The target is a glutaredoxin family protein from Microbacteriaceae, possibly a single domain of it. The binding site spans several helices and nearby loops, mixing charged and polar side chains with hydrophobic patches.

Target sequence: MTADTGVTVEAPAITVTIFSKNDCTNCTNTEKQLDRRGVPYREINVQEDTAPREEFGGRTPFEHVVETYGRQMPVVVVNDHARIDWWAGARIDKMLDLVKQFDEVGQLIPEDQRVAR

Starting design, a 92-residue minibinder: NPLARPKTASEFARALVDYLDRHPGVSLAERREIFDRFRARAPGLSDAVLRQFERALELSDEDYREQLRAIRNEAADNADFDNFEVLRRRLQ

Backbone model:
Amino acid sequence: MTADTGVTVEAPAITVTIFSKNDCTNCTNTEKQLDRRGVPYREINVQEDTAPREEFGGRTPFEHVVETYGRQMPVVVVNDHARIDWWAGARIDKMLDLVKQFDEVGQLIPEDQRVAR
Amino acid sequence: NPLARPKTASEFARALVDYLDRHPGVSLAERREIFDRFRARAPGLSDAVLRQFERALELSDEDYREQLRAIRNEAADNADFDNFEVLRRRLQ
Repeated sequence: MTADTGVTVEAPAITVTIFSKNDCTNCTNTEKQLDRRGVPYREINVQEDTAPREEFGGRTPFEHVVETYGRQMPVVVVNDHARIDWWAGARIDKMLDLVKQFDEVGQLIPEDQRVAR
Repeated sequence: NPLARPKTASEFARALVDYLDRHPGVSLAERREIFDRFRARAPGLSDAVLRQFERALELSDEDYREQLRAIRNEAADNADFDNFEVLRRRLQ
């Protein structure tokens, strides 16, 4: 019996955006778990990043999030180039499934390069 | 008493946190048994909500407790968010 780690090597990078706010324990816990498990993401704090952005059609990050997803934080948006998926709030099931998705395509950050949390 | 029959994720998390704080030596095996006991008293919670608590059992003990506390506090965290938008609009 042989283990086969041959997942597709040239898959497009999965992108993850976390929309967060100040004083958000679910945000920090989600980020902590993703950091420990090696899922790369960008964070946009909607209370600190207040300028309108072209990527949001000229809306601020706050306006974009509440108009597109809702007011429950964090909002995690995943683009795997086939579809965009998202969740809001404390979704440990979704977070762990995202780690598995990254692992299946070999896109987890190697353990020795991960943020210590 | 809403903590006797939790109807939201926040209420369920509070009930679990209150129990675990009174029993700090709970092992991994005991966490599953405690979860099953509390689930039996919360028939109104959706399977999706309960599944996330079940998946949280896979976390380390420290991360499990931290995550439960975060879910417990979610409503208070979000109340500040709504107030931020009202205040921001008034200052423009």

All structures and binding effects here are model predictions, and experiments might show something different. Each mutant is made from, and compared with, the best design so far, called the template. Swaps are always in the binder.

E58L+D77Y is predicted to diminish binding sharply, and the mutant has no reliable pose. In the template, Glu58 rests against target Leu96, while the binder's loop residue Asp77 forms backbone hydrogen bonds with target Lys21 and Thr25. A bulky tyrosine may disturb that loop, but the two swaps cannot be separated.

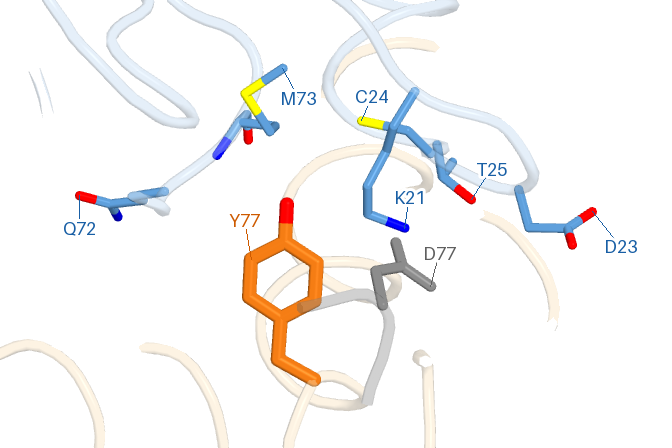
D77Y overlaid on the template's pose near target Lys21 and Thr25, with the old side chain gray, the new one orange and target residues blue. Each close-up shows one of several predicted models, with close polar atoms joined by dashes; the text follows the consensus of the predictions, so the two can differ.

A56F+Q67M is expected to reduce affinity greatly, again leaving the pose uncertain. Binder Ala56 and Gln67 both touch target Ile92, and Gln67 hydrogen-bonds to target Asn29. Phenylalanine may crowd this spot, and methionine cannot replace the amide's hydrogen bonding.

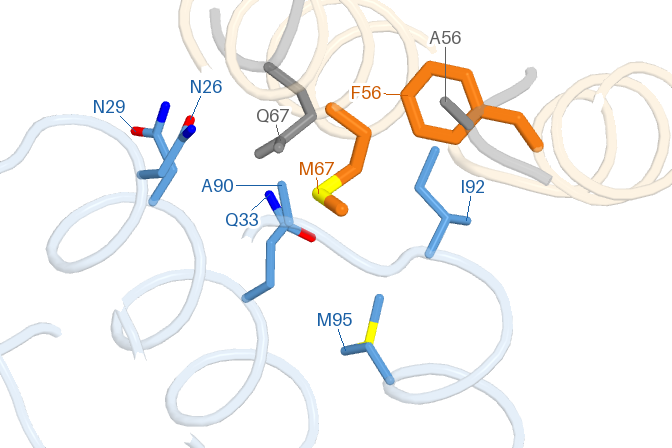
A56F and Q67M near target Asn29 and Ile92.

With Q67A+E74L+E85D, the modelled interaction gets much weaker and no dependable complex emerges. The swaps remove the polar groups that bond to target Asn29 and Gln72, and shorten the side chain lying against target Phe62. Any of these could contribute.

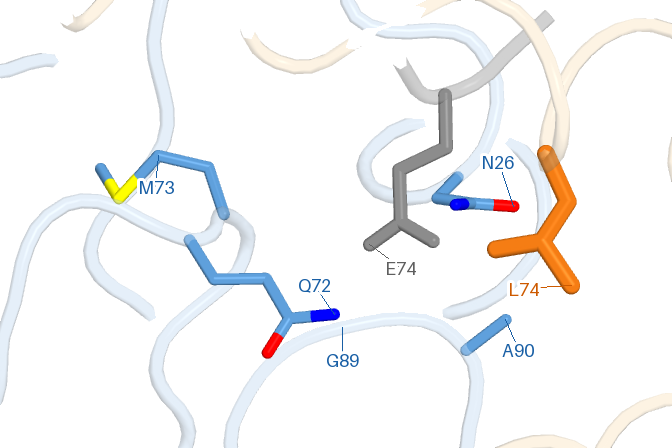
E74L overlaid on the template's pose near target Asn26 and Gln72.

For A56V+D77Y, predicted affinity is far lower, with no trustworthy pose. Valine adds branching beside target Ile92, and tyrosine again replaces the loop aspartate by target Lys21 and Thr25. Suspicion falls on D77Y, though it is never tested alone.

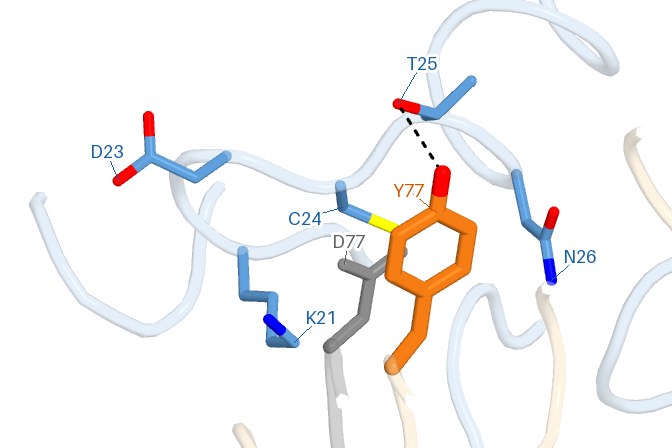
D77Y near target Lys21, Asp23 and Thr25.

A70E alone is predicted to diminish binding severely, and the binder can no longer be placed with confidence. Ala70, in the binder's fourth helix, lies against target Thr25 and Asn26. A spot that suits a methyl group probably has little room for a long, charged side chain.

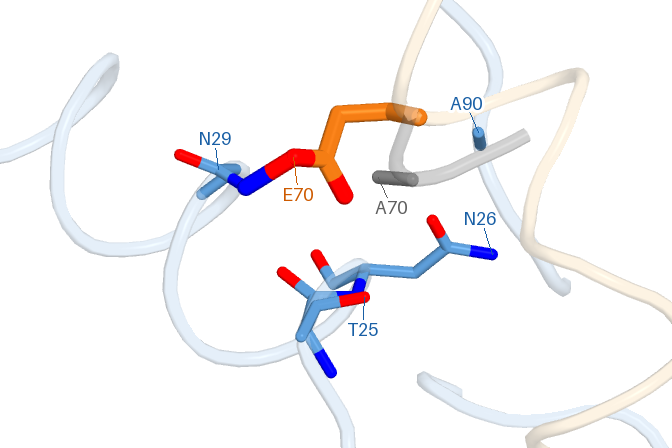
A70E near target Thr25 and Asn26.

F81M is predicted to boost binding. In the binder's fifth helix, Phe81 contacts target Lys21, Val46, Phe62, Val66 and Arg71; methionine keeps all but Val66 and adds Met73. Elsewhere, binder Gln52, Glu74 and Asp80 gain hydrogen bonds to the target's Arg91 backbone, Asn26 and Gln47 respectively, while Gln67 loses its bond to target Asn29. The flexible side chain may let the interface settle differently. This mutant becomes the template.

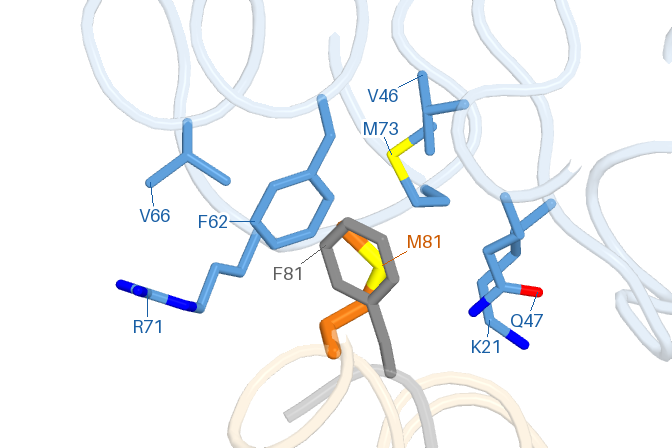
F81M among target Lys21, Val46, Phe62, Arg71 and Met73.

Q52N+N78D+R88L is expected to enhance affinity. In the binder's third helix, Gln52 bonds to the backbone of target Arg91, whereas the shorter Asn52 bonds to the backbones of Ala90, Ile92 and Asp93. Binder Asp78 gives up the asparagine's bond to the target Met73 backbone and only grazes the surface. Leu88 trades arginine's bond to the target Thr50 backbone for hydrophobic contact with Phe62. Binder Asp77 also gains a salt bridge to target Lys21. The asparagine network and leucine packing are plausible contributors, though neither is isolated. All three swaps carry forward.

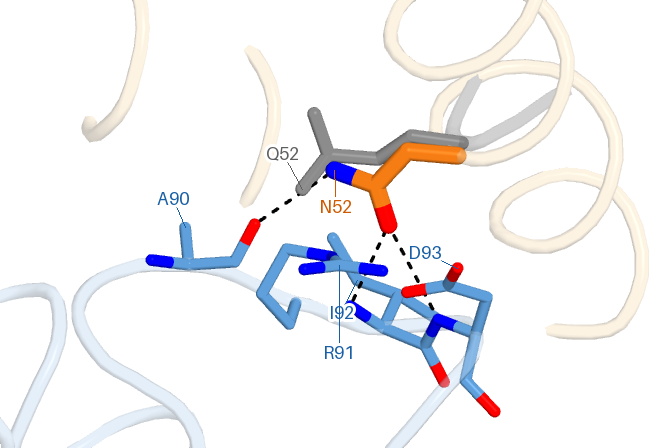
Q52N beside target Ala90, Arg91, Ile92 and Asp93.

The modelled interaction gets much weaker with A70F+D78E+M81L. Binder Phe70 keeps contact with target Thr25 and reaches Asn29, but nearby binder Glu66 loses its packing on Asn29 and Gln67 its bond to Asn26. Glu78 remains peripheral, and Leu81 loses methionine's contact with target Val46. The ring at position 70 may be displacing its neighbors.

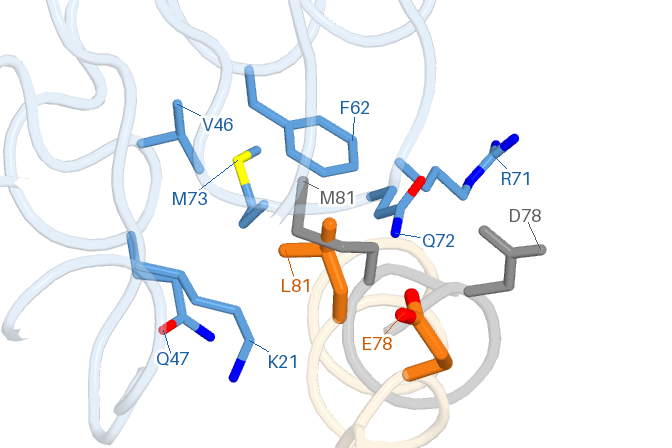
M81L and D78E near target Lys21, Val46, Phe62 and Arg71.

Predicted affinity is also far lower for A70L+E74S. Leucine likewise touches target Thr25 and Asn29, while serine loses glutamate's hydrogen bond to target Gln72 and only brushes Asn26. Binder Leu59 comes away from target Gln33 and Ile92. New salt bridges to target Arg36 and Arg37 evidently do not compensate.

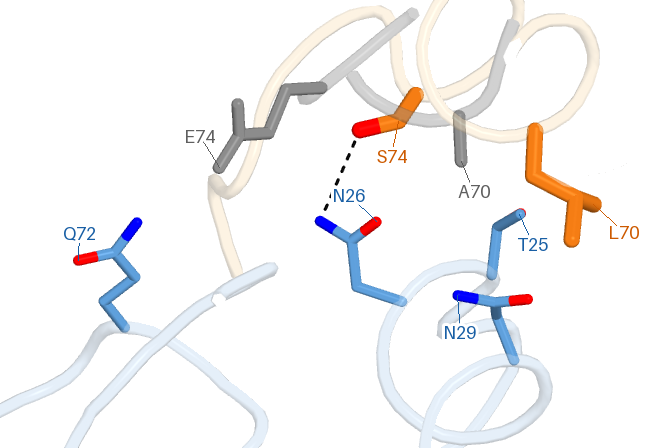
A70L and E74S near target Thr25, Asn26, Asn29 and Gln72.

E74D+F84V leaves predicted affinity about the same. Binder Asp74 hydrogen-bonds to target Asn26 in place of Gln72, and Val84 still touches target Gln47 and Phe62, although a few contacts nearby are lost. Both positions appear to tolerate a smaller residue of similar character. The template stays as it is.

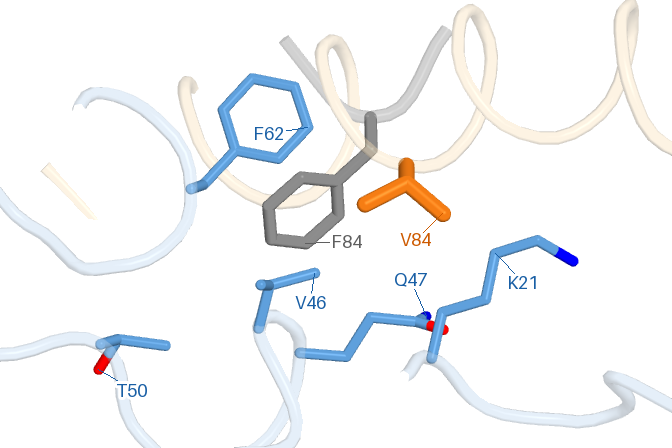
F84V near target Gln47 and Phe62.

D80E+M81F is predicted to boost binding. Binder Glu80 gives up aspartate's salt bridge to target Lys21 and hydrogen bond to Gln47, but Phe81 keeps all of methionine's partners and adds Gln47. Binder Asp78 takes over from Asp77 in pairing with Lys21, while Phe84 and Leu88 gain contacts with target Thr50 and Thr60 respectively. Broader packing may outweigh the lost polar bonds. Since this reverses the earlier favorable F81M, the preference at position 81 seems to depend on its surroundings. This mutant is the new template.

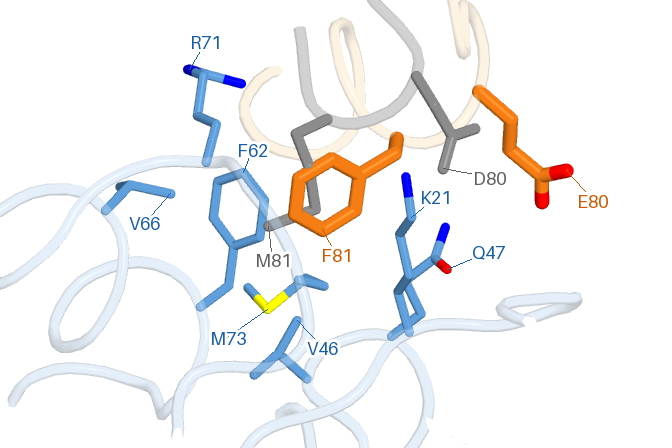
M81F and D80E near target Lys21, Val46, Gln47 and Phe62.

L59I+A70P+E74Q is expected to reduce affinity steeply, with no credible pose. In the template, Leu59 touches target Gln33 and Ile92, Ala70 touches Thr25, and Glu74 bonds to Asn26. The isoleucine and glutamine swaps are conservative, so helix-disrupting proline is the likeliest culprit, though this is unproven.

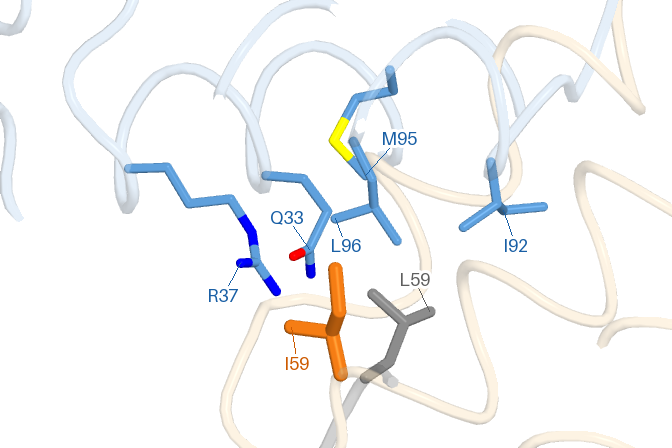
L59I overlaid on the template's pose near target Gln33 and Ile92.

E66K makes the modelled interaction much weaker. Binder Glu66 lies against target Asn29 and forms a salt bridge with Lys32; lysine does neither and only grazes target Ile92. The pose shifts, and binder Asn52 loses its backbone bonds to target Ala90, Ile92 and Asp93. Repulsion from Lys32 is a reasonable explanation.

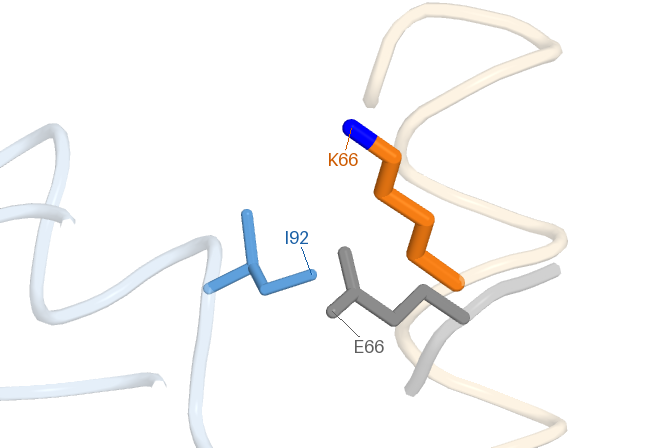
E66K near target Ile92, with the old binder overlaid on the new pose.

With E85D, predicted binding is essentially unchanged. The shorter binder side chain nearly loses touch with target Phe62, suggesting that this contact contributes little. The swap is not kept.

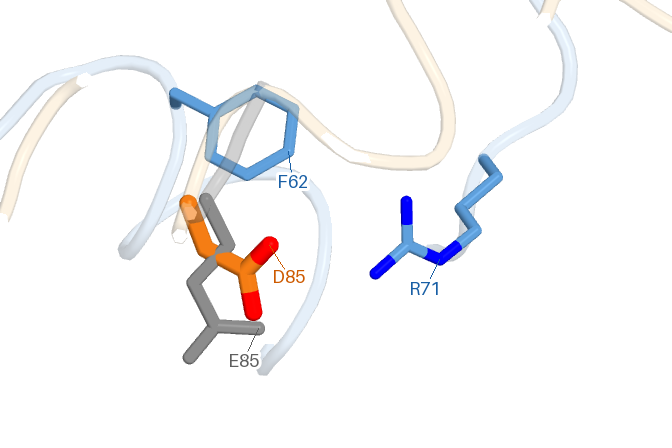
E85D near target Phe62 and Arg71.

E66Y also has little effect on expected affinity. Tyrosine loses the salt bridge to target Lys32 but lies against Thr25 and Asn29, and binder Gln67 gains contact with Asn29. Packing can apparently stand in for the ion pair, which suggests that lysine's trouble here is its positive charge. The template keeps glutamate.

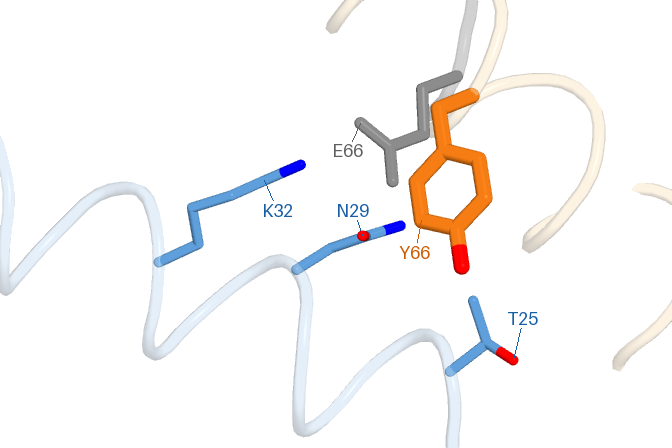
E66Y near target Thr25, Asn29 and Lys32.

D63W+A70L is predicted to diminish binding drastically, leaving no convincing pose. Tryptophan removes the binder carboxylate that hydrogen-bonds to target Gln33 and pairs with Arg36, while leucine again enlarges the residue facing target Thr25. Either swap could be responsible.

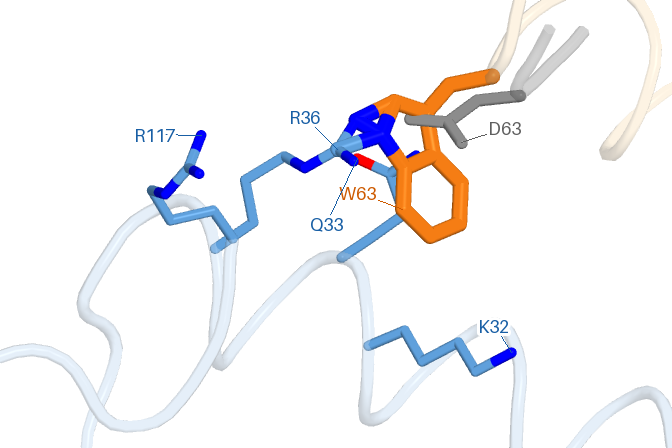
D63W near target Lys32, Gln33 and Arg36.

The best design overall is the template reached with D80E+M81F. It differs from the start by Q52N+N78D+D80E+R88L, has a confidently modelled interface, and is predicted to bind far more strongly.

Final sequence: NPLARPKTASEFARALVDYLDRHPGVSLAERREIFDRFRARAPGLSDAVLRNFERALELSDEDYREQLRAIRNEAADDAEFDNFEVLLRRLQ

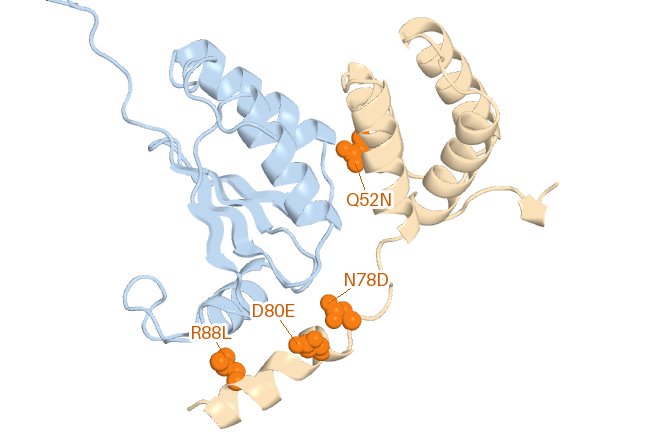
The final complex, with the target pale blue, the binder pale orange and side chains that differ from the start as orange spheres.

Against this target, the predictions favor hydrophobic packing around target Phe62, supplied by phenylalanine or methionine at binder position 81, phenylalanine or valine at 84, and leucine at 88. In the best design, binder Asn52 bonds to the backbone around target Ala90 to Asp93, Arg55 pairs with target Asp97, and Ala56, Leu59 and Gln67 cover target Ile92. Acidic residues at binder positions 63, 66 and 78 meet target Arg36, Lys32 and Lys21 respectively, although tyrosine serves about as well at 66. An acidic residue at 74 can bond to target Asn26.

The predictions argue most clearly against a positive charge at binder position 66 and against replacing Ala70: every mutant that does so fares far worse, though only glutamate is tested alone. Larger residues at binder positions 56, 63 and 77, and loss of the amide at 67, also look risky, but that evidence comes only from combined swaps.